# Antibody designs against a GatB/YqeY domain

The target is a GatB/YqeY domain-containing protein from Bacillota.

Target sequence: LTVLAREVKQHKDHLLECKKAGREDLVNKLQSEIQILSAYLPEQLTEEELVDIIKQVISEVGATSKADMGKVMTAVMPKVKGKTDGPLVNKLVIQLLA

Starting Fv, with heavy (HC) and light (LC) chains each numbered sequentially: VH: QVQLQESGAEVMKPGASVKISCKATGYTSTYNYMEWMKQRPGGGLEYIGEINLKKGTTYYNEKFKGKATFTADTSSNTAYMQLSSLTSEDSAVYYCARETDKGEYWGQGTTLTVSS VL: DIELTQSPATLSVTPGDSVSLSCRASQSIYEILHWYQQKSHEPPRLLIKYADQRVSGIPSRFSGSGSGTDFTLSINSVETEDFGMYFCGQDFDIPPTFGGGTKLEIK

Backbone model:
Amino acid sequence: LTVLAREVKQHKDHLLECKKAGREDLVNKLQSEIQILSAYLPEQLTEEELVDIIKQVISEVGATSKADMGKVMTAVMPKVKGKTDGPLVNKLVIQLLA
Amino acid sequence: QVQLQESGAEVMKPGASVKISCKATGYTSTYNYMEWMKQRPGGGLEYIGEINLKKGTTYYNEKFKGKATFTADTSSNTAYMQLSSLTSEDSAVYYCARETDKGEYWGQGTTLTVSS
Amino acid sequence: DIELTQSPATLSVTPGDSVSLSCRASQSIYEILHWYQQKSHEPPRLLIKYADQRVSGIPSRFSGSGSGTDFTLSINSVETEDFGMYFCGQDFDIPPTFGGGTKLEIK
Repeated sequence: LTVLAREVKQHKDHLLECKKAGREDLVNKLQSEIQILSAYLPEQLTEEELVDIIKQVISEVGATSKADMGKVMTAVMPKVKGKTDGPLVNKLVIQLLA
Repeated sequence: QVQLQESGAEVMKPGASVKISCKATGYTSTYNYMEWMKQRPGGGLEYIGEINLKKGTTYYNEKFKGKATFTADTSSNTAYMQLSSLTSEDSAVYYCARETDKGEYWGQGTTLTVSS
Repeated sequence: DIELTQSPATLSVTPGDSVSLSCRASQSIYEILHWYQQKSHEPPRLLIKYADQRVSGIPSRFSGSGSGTDFTLSINSVETEDFGMYFCGQDFDIPPTFGGGTKLEIK
């Protein structure tokens, strides 16, 4: 999954370059490839979306420090399971409670 | 690279107090927490609690409230754990540990022996 | 507190054998389980984080799997330096907790 996600990002960067160069033939090809590759990725939250969810949960449970991490994790993980990387969730919760 | 250096082994009598230090050197992280663990002979690890090295705020596992007290000296990047009213149950190796964005680091351990 | 139950307590093996160590959590901890190796008179060393993510510098013969409540550490073709204690630990919920350990020893 990490390799596939990296490949999709590289294609999107290349697409931007091709749009700037006016190469409509390459733009169309890259868009098709991105759509095909993206179909193999499960729906994922962006980091920005995940941060927003975590901030909402922190507010809802009244968490103020790392000692409250259990309240946050218990409320967050059911909302994001399968849509993000669990280690990223843990990292962001710690950072947002700092 | 991150290193955690703990103070040396201690032999103490029941009823005494001891203060263990843990000095952090190397990479600076946005993760400010230093954790403390206890390991008795026979292997079990227990989380004692943690201190935020920047803010000085603490969290204690309920099992260790009244036993352990954390302080920190931000100028020397050193965390301290004081164990009070020592009994033979406090004989163990004590570790400090710190998670960073580069990994998890543990001190070398401080052996505490409480005997009469 | 979340309990982690490790089994077996002891594994006696010959170098070259492949082994699996089990860790069971008292409730779902998703993938927030870590595996540690501890040799005599040393601090624990993190091997695998988040169930299946090998830490940089850890040999590829170590692998982890599982999610929810049941987790496995696998060692493919045990080497002589692998003997020692293995602990699982979780930091999904405070307080973090650890399993009782599995001793991997030479037969």

All structures and binding effects described here were computed, and none was measured.

## The light-chain loops

The first design combined LC Y30F + E31Y + F92L. The starting antibody, the initial baseline, could not be placed reliably on the target, so these residues had no known partners. The design ranked worse. Its placement was just as uncertain, leaving no contacts to explain the loss.

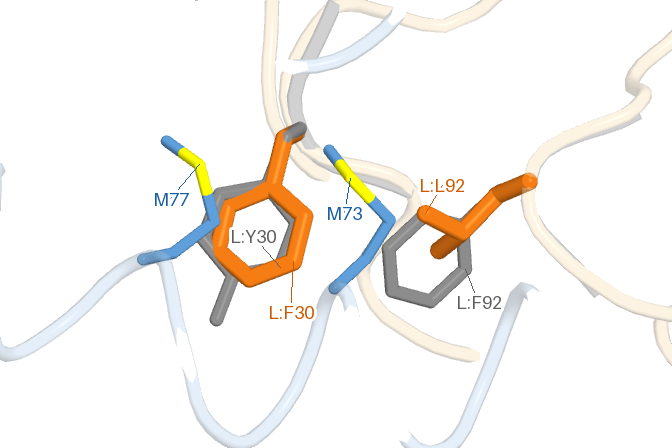
LC F92L and Y30F near target M73 and M77, with the old binder laid onto the new pose, old side chains in gray, new ones in orange and target residues in blue. These views use one predicted model apiece and draw its polar contacts as dashes; a bond that most other predictions lack is treated as absent in the text.

Next came LC Q53R + P96Y, again at positions without defined contacts. Predicted binding improved greatly, and this became the baseline. The antibody now had a clear pose: LC R53 formed a salt bridge with target D85 and rested against target P87, although close to the like-charged target K9. LC Y96 hydrogen-bonded to target K66 and lay against target M69. The longer side chains may have anchored separate patches, but their shares of the gain are unknown.

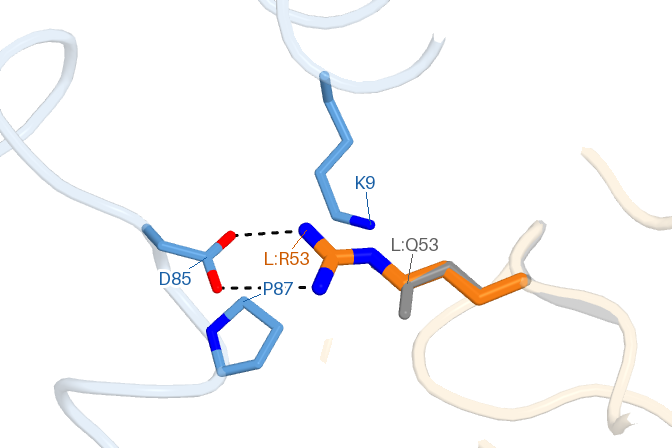
LC Q53R with target K9, D85 and P87, the old binder laid onto the new pose.

LC Y30S + D93L + Y96F replaced a ring touching target M77, an aspartate hydrogen-bonded to the backbone of target G70, and the new tyrosine. The predicted effect was strongly negative, and the pose became uncertain. Serine offers methionine little surface, while leucine and phenylalanine lack the hydrogen-bonding groups they replaced. Any of these changes could have contributed.

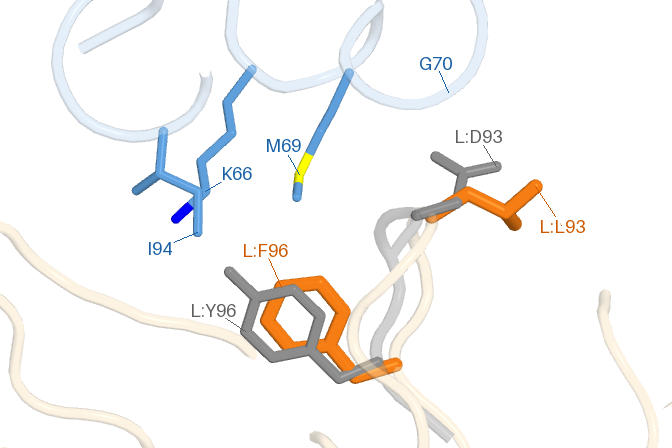
LC Y96F and D93L near target K66, M69, G70 and I94, the variant laid onto the earlier design's pose.

In LC Y50K + Y96H, the outgoing tyrosines had contacted target P87 and the target K66/M69 patch, respectively. This design came out far behind in the prediction, also without a dependable placement. Lysine lacks a flat face to lay against proline, and histidine is shorter and more polar than tyrosine, so both sites may have suffered.

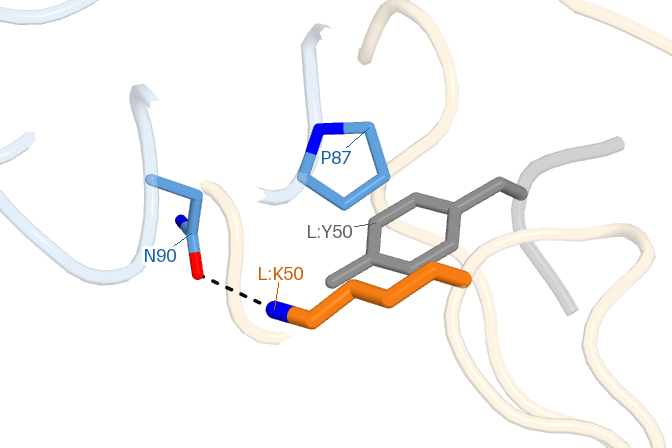
LC Y50K with target P87 and N90.

## Around target M73, M77 and N90

LC F92L was then tried alone, replacing a ring that sat against target M73. The result was a large predicted loss. Leucine still reached that methionine, but the neighboring backbone hydrogen bond from LC D91 to target N90 disappeared. Aromatic rings pair well with methionine, and this one may also have held the loop in position.

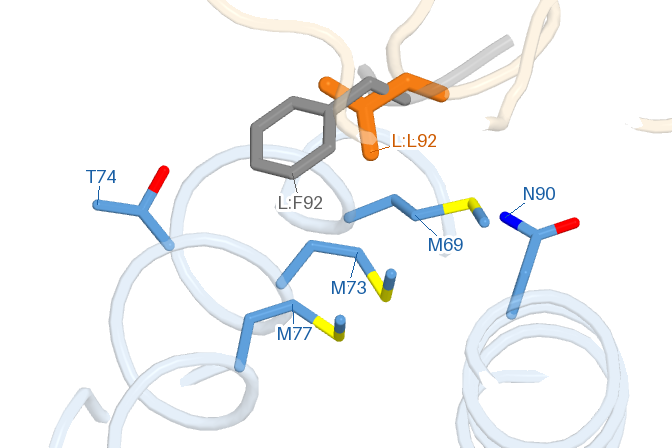
LC F92L with target M69, M73, T74, M77 and N90.

HC E50D + LC Y30I changed a glutamate that both lay along target K66 and formed a salt bridge with it, plus the tyrosine on target M77. The pair ranked worse. Aspartate kept the salt bridge but lost the packing, isoleucine still touched target M77, and HC Y33 gained a hydrogen bond to the backbone of target I94. The smaller side chains perhaps covered their partners less well.

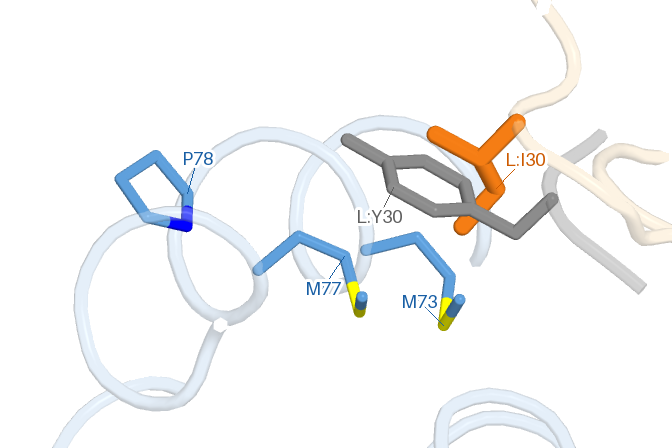
LC Y30I with target M73, M77 and P78.

The single swap LC D91G removed the side chain from a residue that bonded to target N90 through its backbone. It brought a large predicted gain and became the baseline. Glycine kept the same hydrogen bond, so the contacts do not explain the gain. Possibly the aspartate had been crowded or costly to shield from water, or glycine let the loop settle better.

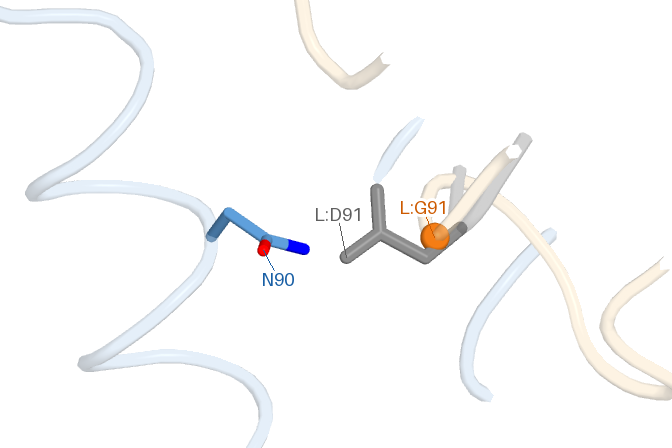
LC D91G with target N90.

LC I32Q + G91Y altered that glycine and an isoleucine resting on target N90. Predicted binding was sharply reduced. Yet LC Q32 hydrogen-bonded to target N90 and touched target M73, and the backbone bond from LC position 91 survived. Crowding by the tyrosine or burial of the polar glutamine may have outweighed the added contacts.

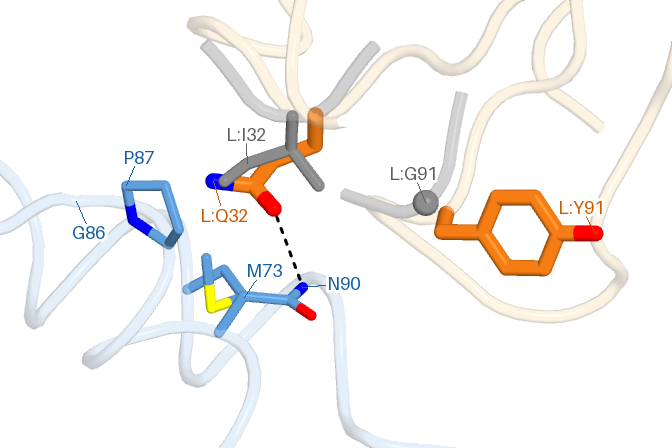
LC I32Q and G91Y with target M73, G86, P87 and N90.

## The D85 patch and the methionine surface

LC R53W + F92I exchanged the arginine paired with target D85 and the ring on target M73. The design ranked far worse and adopted a different pose. LC W53 now lay against target M73, M77, G86, V89 and N90, while LC I92 only grazed target G70 and T74. The tryptophan's broad contact apparently could not replace the salt bridge and the original ring packing.

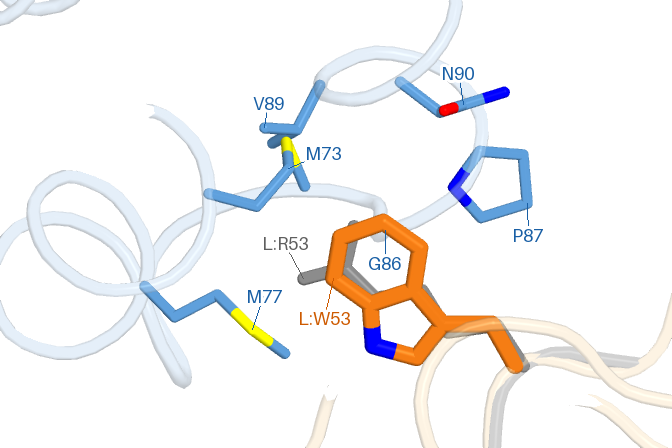
LC R53W with target M73, M77, G86, P87, V89 and N90, the old binder laid onto the new pose.

LC Y30W + R53F enlarged the ring on target M77 and again replaced the salt-bridging arginine. Here the predicted effect was strongly negative. LC W30 extended its contact to target P78 and K81, but LC F53 found no lasting partner, and LC E31 came close to the like-charged target D85. Leaving that acid without its positive partner is a plausible cause, though the tryptophan was not tested alone.

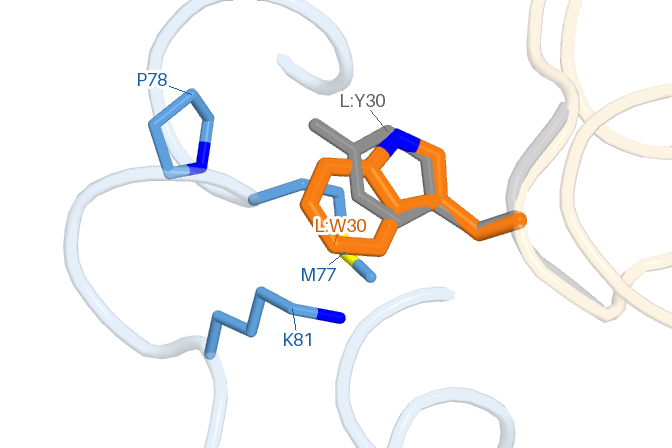
LC Y30W with target M77, P78 and K81.

## Around target K66 and the C-terminus

HC Y33A + LC D93S + LC I94L involved both chains. The tyrosine had touched target K66 and A98, the aspartate had bonded to the backbone of target G70, and the isoleucine had contacted target K66 and A67. Predicted binding improved, and all three swaps entered the baseline. HC A33 made no steady contact, LC S93 only brushed target M69 and G70, and LC Y96 lost its hydrogen bond to target K66. LC L94, however, now lay against target K66 and M69. A better hydrophobic fit or the removal of an acid may have helped, but no swap can be credited alone.

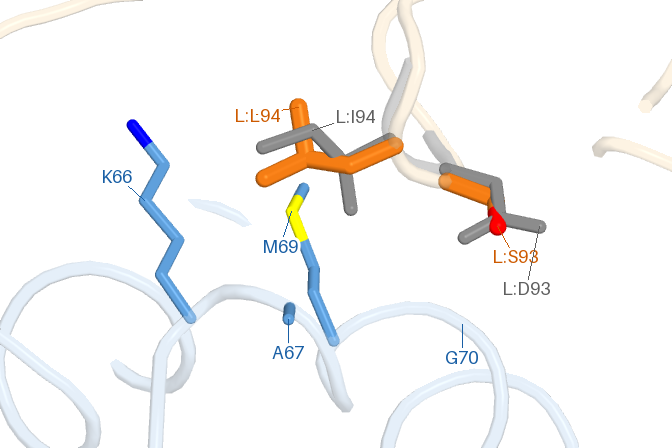
LC I94L and D93S with target K66, A67, M69 and G70.

HC A33F put a ring back where alanine had no steady partner. Predicted binding was essentially unchanged, so alanine stayed. Phenylalanine did reach target K66, I94 and A98, which suggests that ring contacts here contribute little overall.

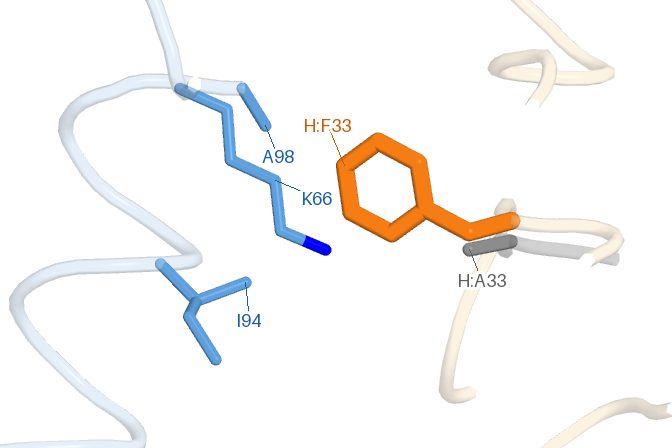
HC A33F with target K66, I94 and A98.

HC N32D added a charge at another position without sustained target contact. It ranked about level with the baseline and was not kept. The aspartate also stayed clear of the target, which likely explains the indifference. Elsewhere, LC R53 was no longer close to target K9, with no evident benefit.

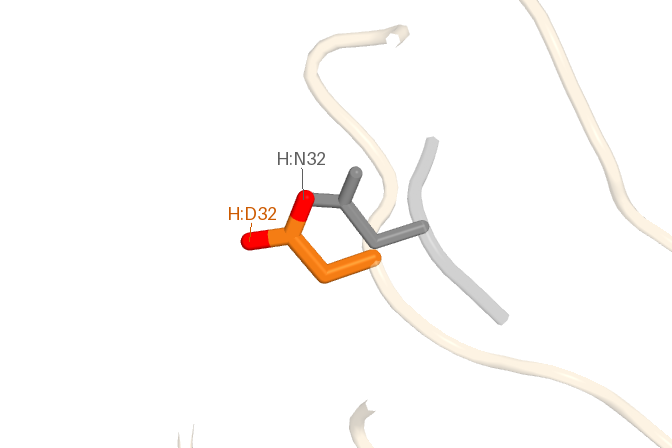
HC N32D, with no target residue close enough to draw.

HC E50P + LC Y96T replaced the glutamate paired with target K66 and the tyrosine on target M69. A large predicted loss followed. Neither new residue held a contact, and the pose shifted. Proline cannot balance lysine's charge and threonine lacks tyrosine's reach, so this patch probably lost its support from both chains.

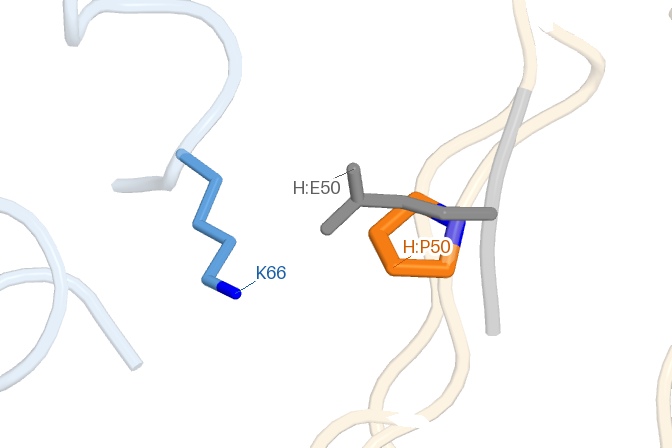
HC E50P with target K66.

## Target P87, N90 and A98

HC N52L + LC Y50I + LC G91S changed an asparagine that grazed target A98, a tyrosine that lay against target P87 and N90 and hydrogen-bonded to the latter, and the glycine whose backbone bonded to target N90. The design fell far behind in the prediction. HC L52 settled against target A98, HC Y31 reached target Q95, LC Y96 regained its bond to target K66, and LC S91 kept the backbone bond. But LC I50 retained only target P87, and LC E31 lost both its bond to the backbone of target G86 and its contact with target P87. A looser hold on this helix probably outweighed the additions.

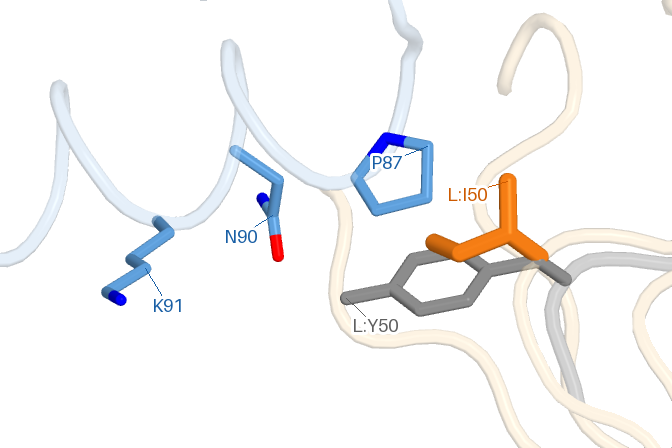
LC Y50I with target P87, N90 and K91.

## The interface as a whole

The best design carried HC Y33A and LC Q53R + D91G + D93S + I94L + P96Y. It ranked far better than the start, with a confidently predicted interface.

Its sequence: VH: QVQLQESGAEVMKPGASVKISCKATGYTSTYNAMEWMKQRPGGGLEYIGEINLKKGTTYYNEKFKGKATFTADTSSNTAYMQLSSLTSEDSAVYYCARETDKGEYWGQGTTLTVSS VL: DIELTQSPATLSVTPGDSVSLSCRASQSIYEILHWYQQKSHEPPRLLIKYADRRVSGIPSRFSGSGSGTDFTLSINSVETEDFGMYFCGQGFSLPYTFGGGTKLEIK

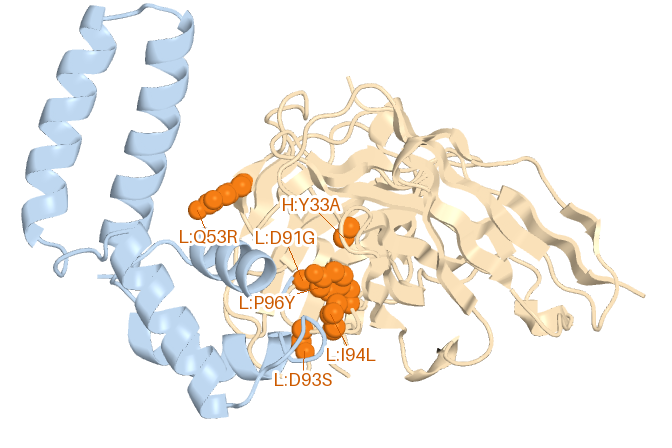
The whole final complex, with the target in pale blue, the binder in pale orange and side chains that differ from the start as orange spheres.

The predictions favor a binder that covers the target's methionines with large nonpolar surfaces: LC F92 on target M73, LC Y30 on target M77, and LC Y96 and L94 on target M69. Complementary charges flank this surface, with LC R53 pairing with target D85 and HC E50 with target K66. Around target G86, P87 and N90, the favored arrangement combines the ring and hydroxyl of LC Y50, the hydrogen bond from LC E31, a nonpolar LC I32, and glycine at LC 91, where the backbone does the bonding.

The single-swap evidence is clearest for phenylalanine at LC 92 and glycine at LC 91, while HC 32 and 33 tolerated the changes tried singly. The other preferences are inferred from combined swaps and modelled contacts. The predictions argue against shrinking the interface's light-chain rings, breaking either salt bridge or restoring a side chain at LC 91, even when such a design gains contacts elsewhere.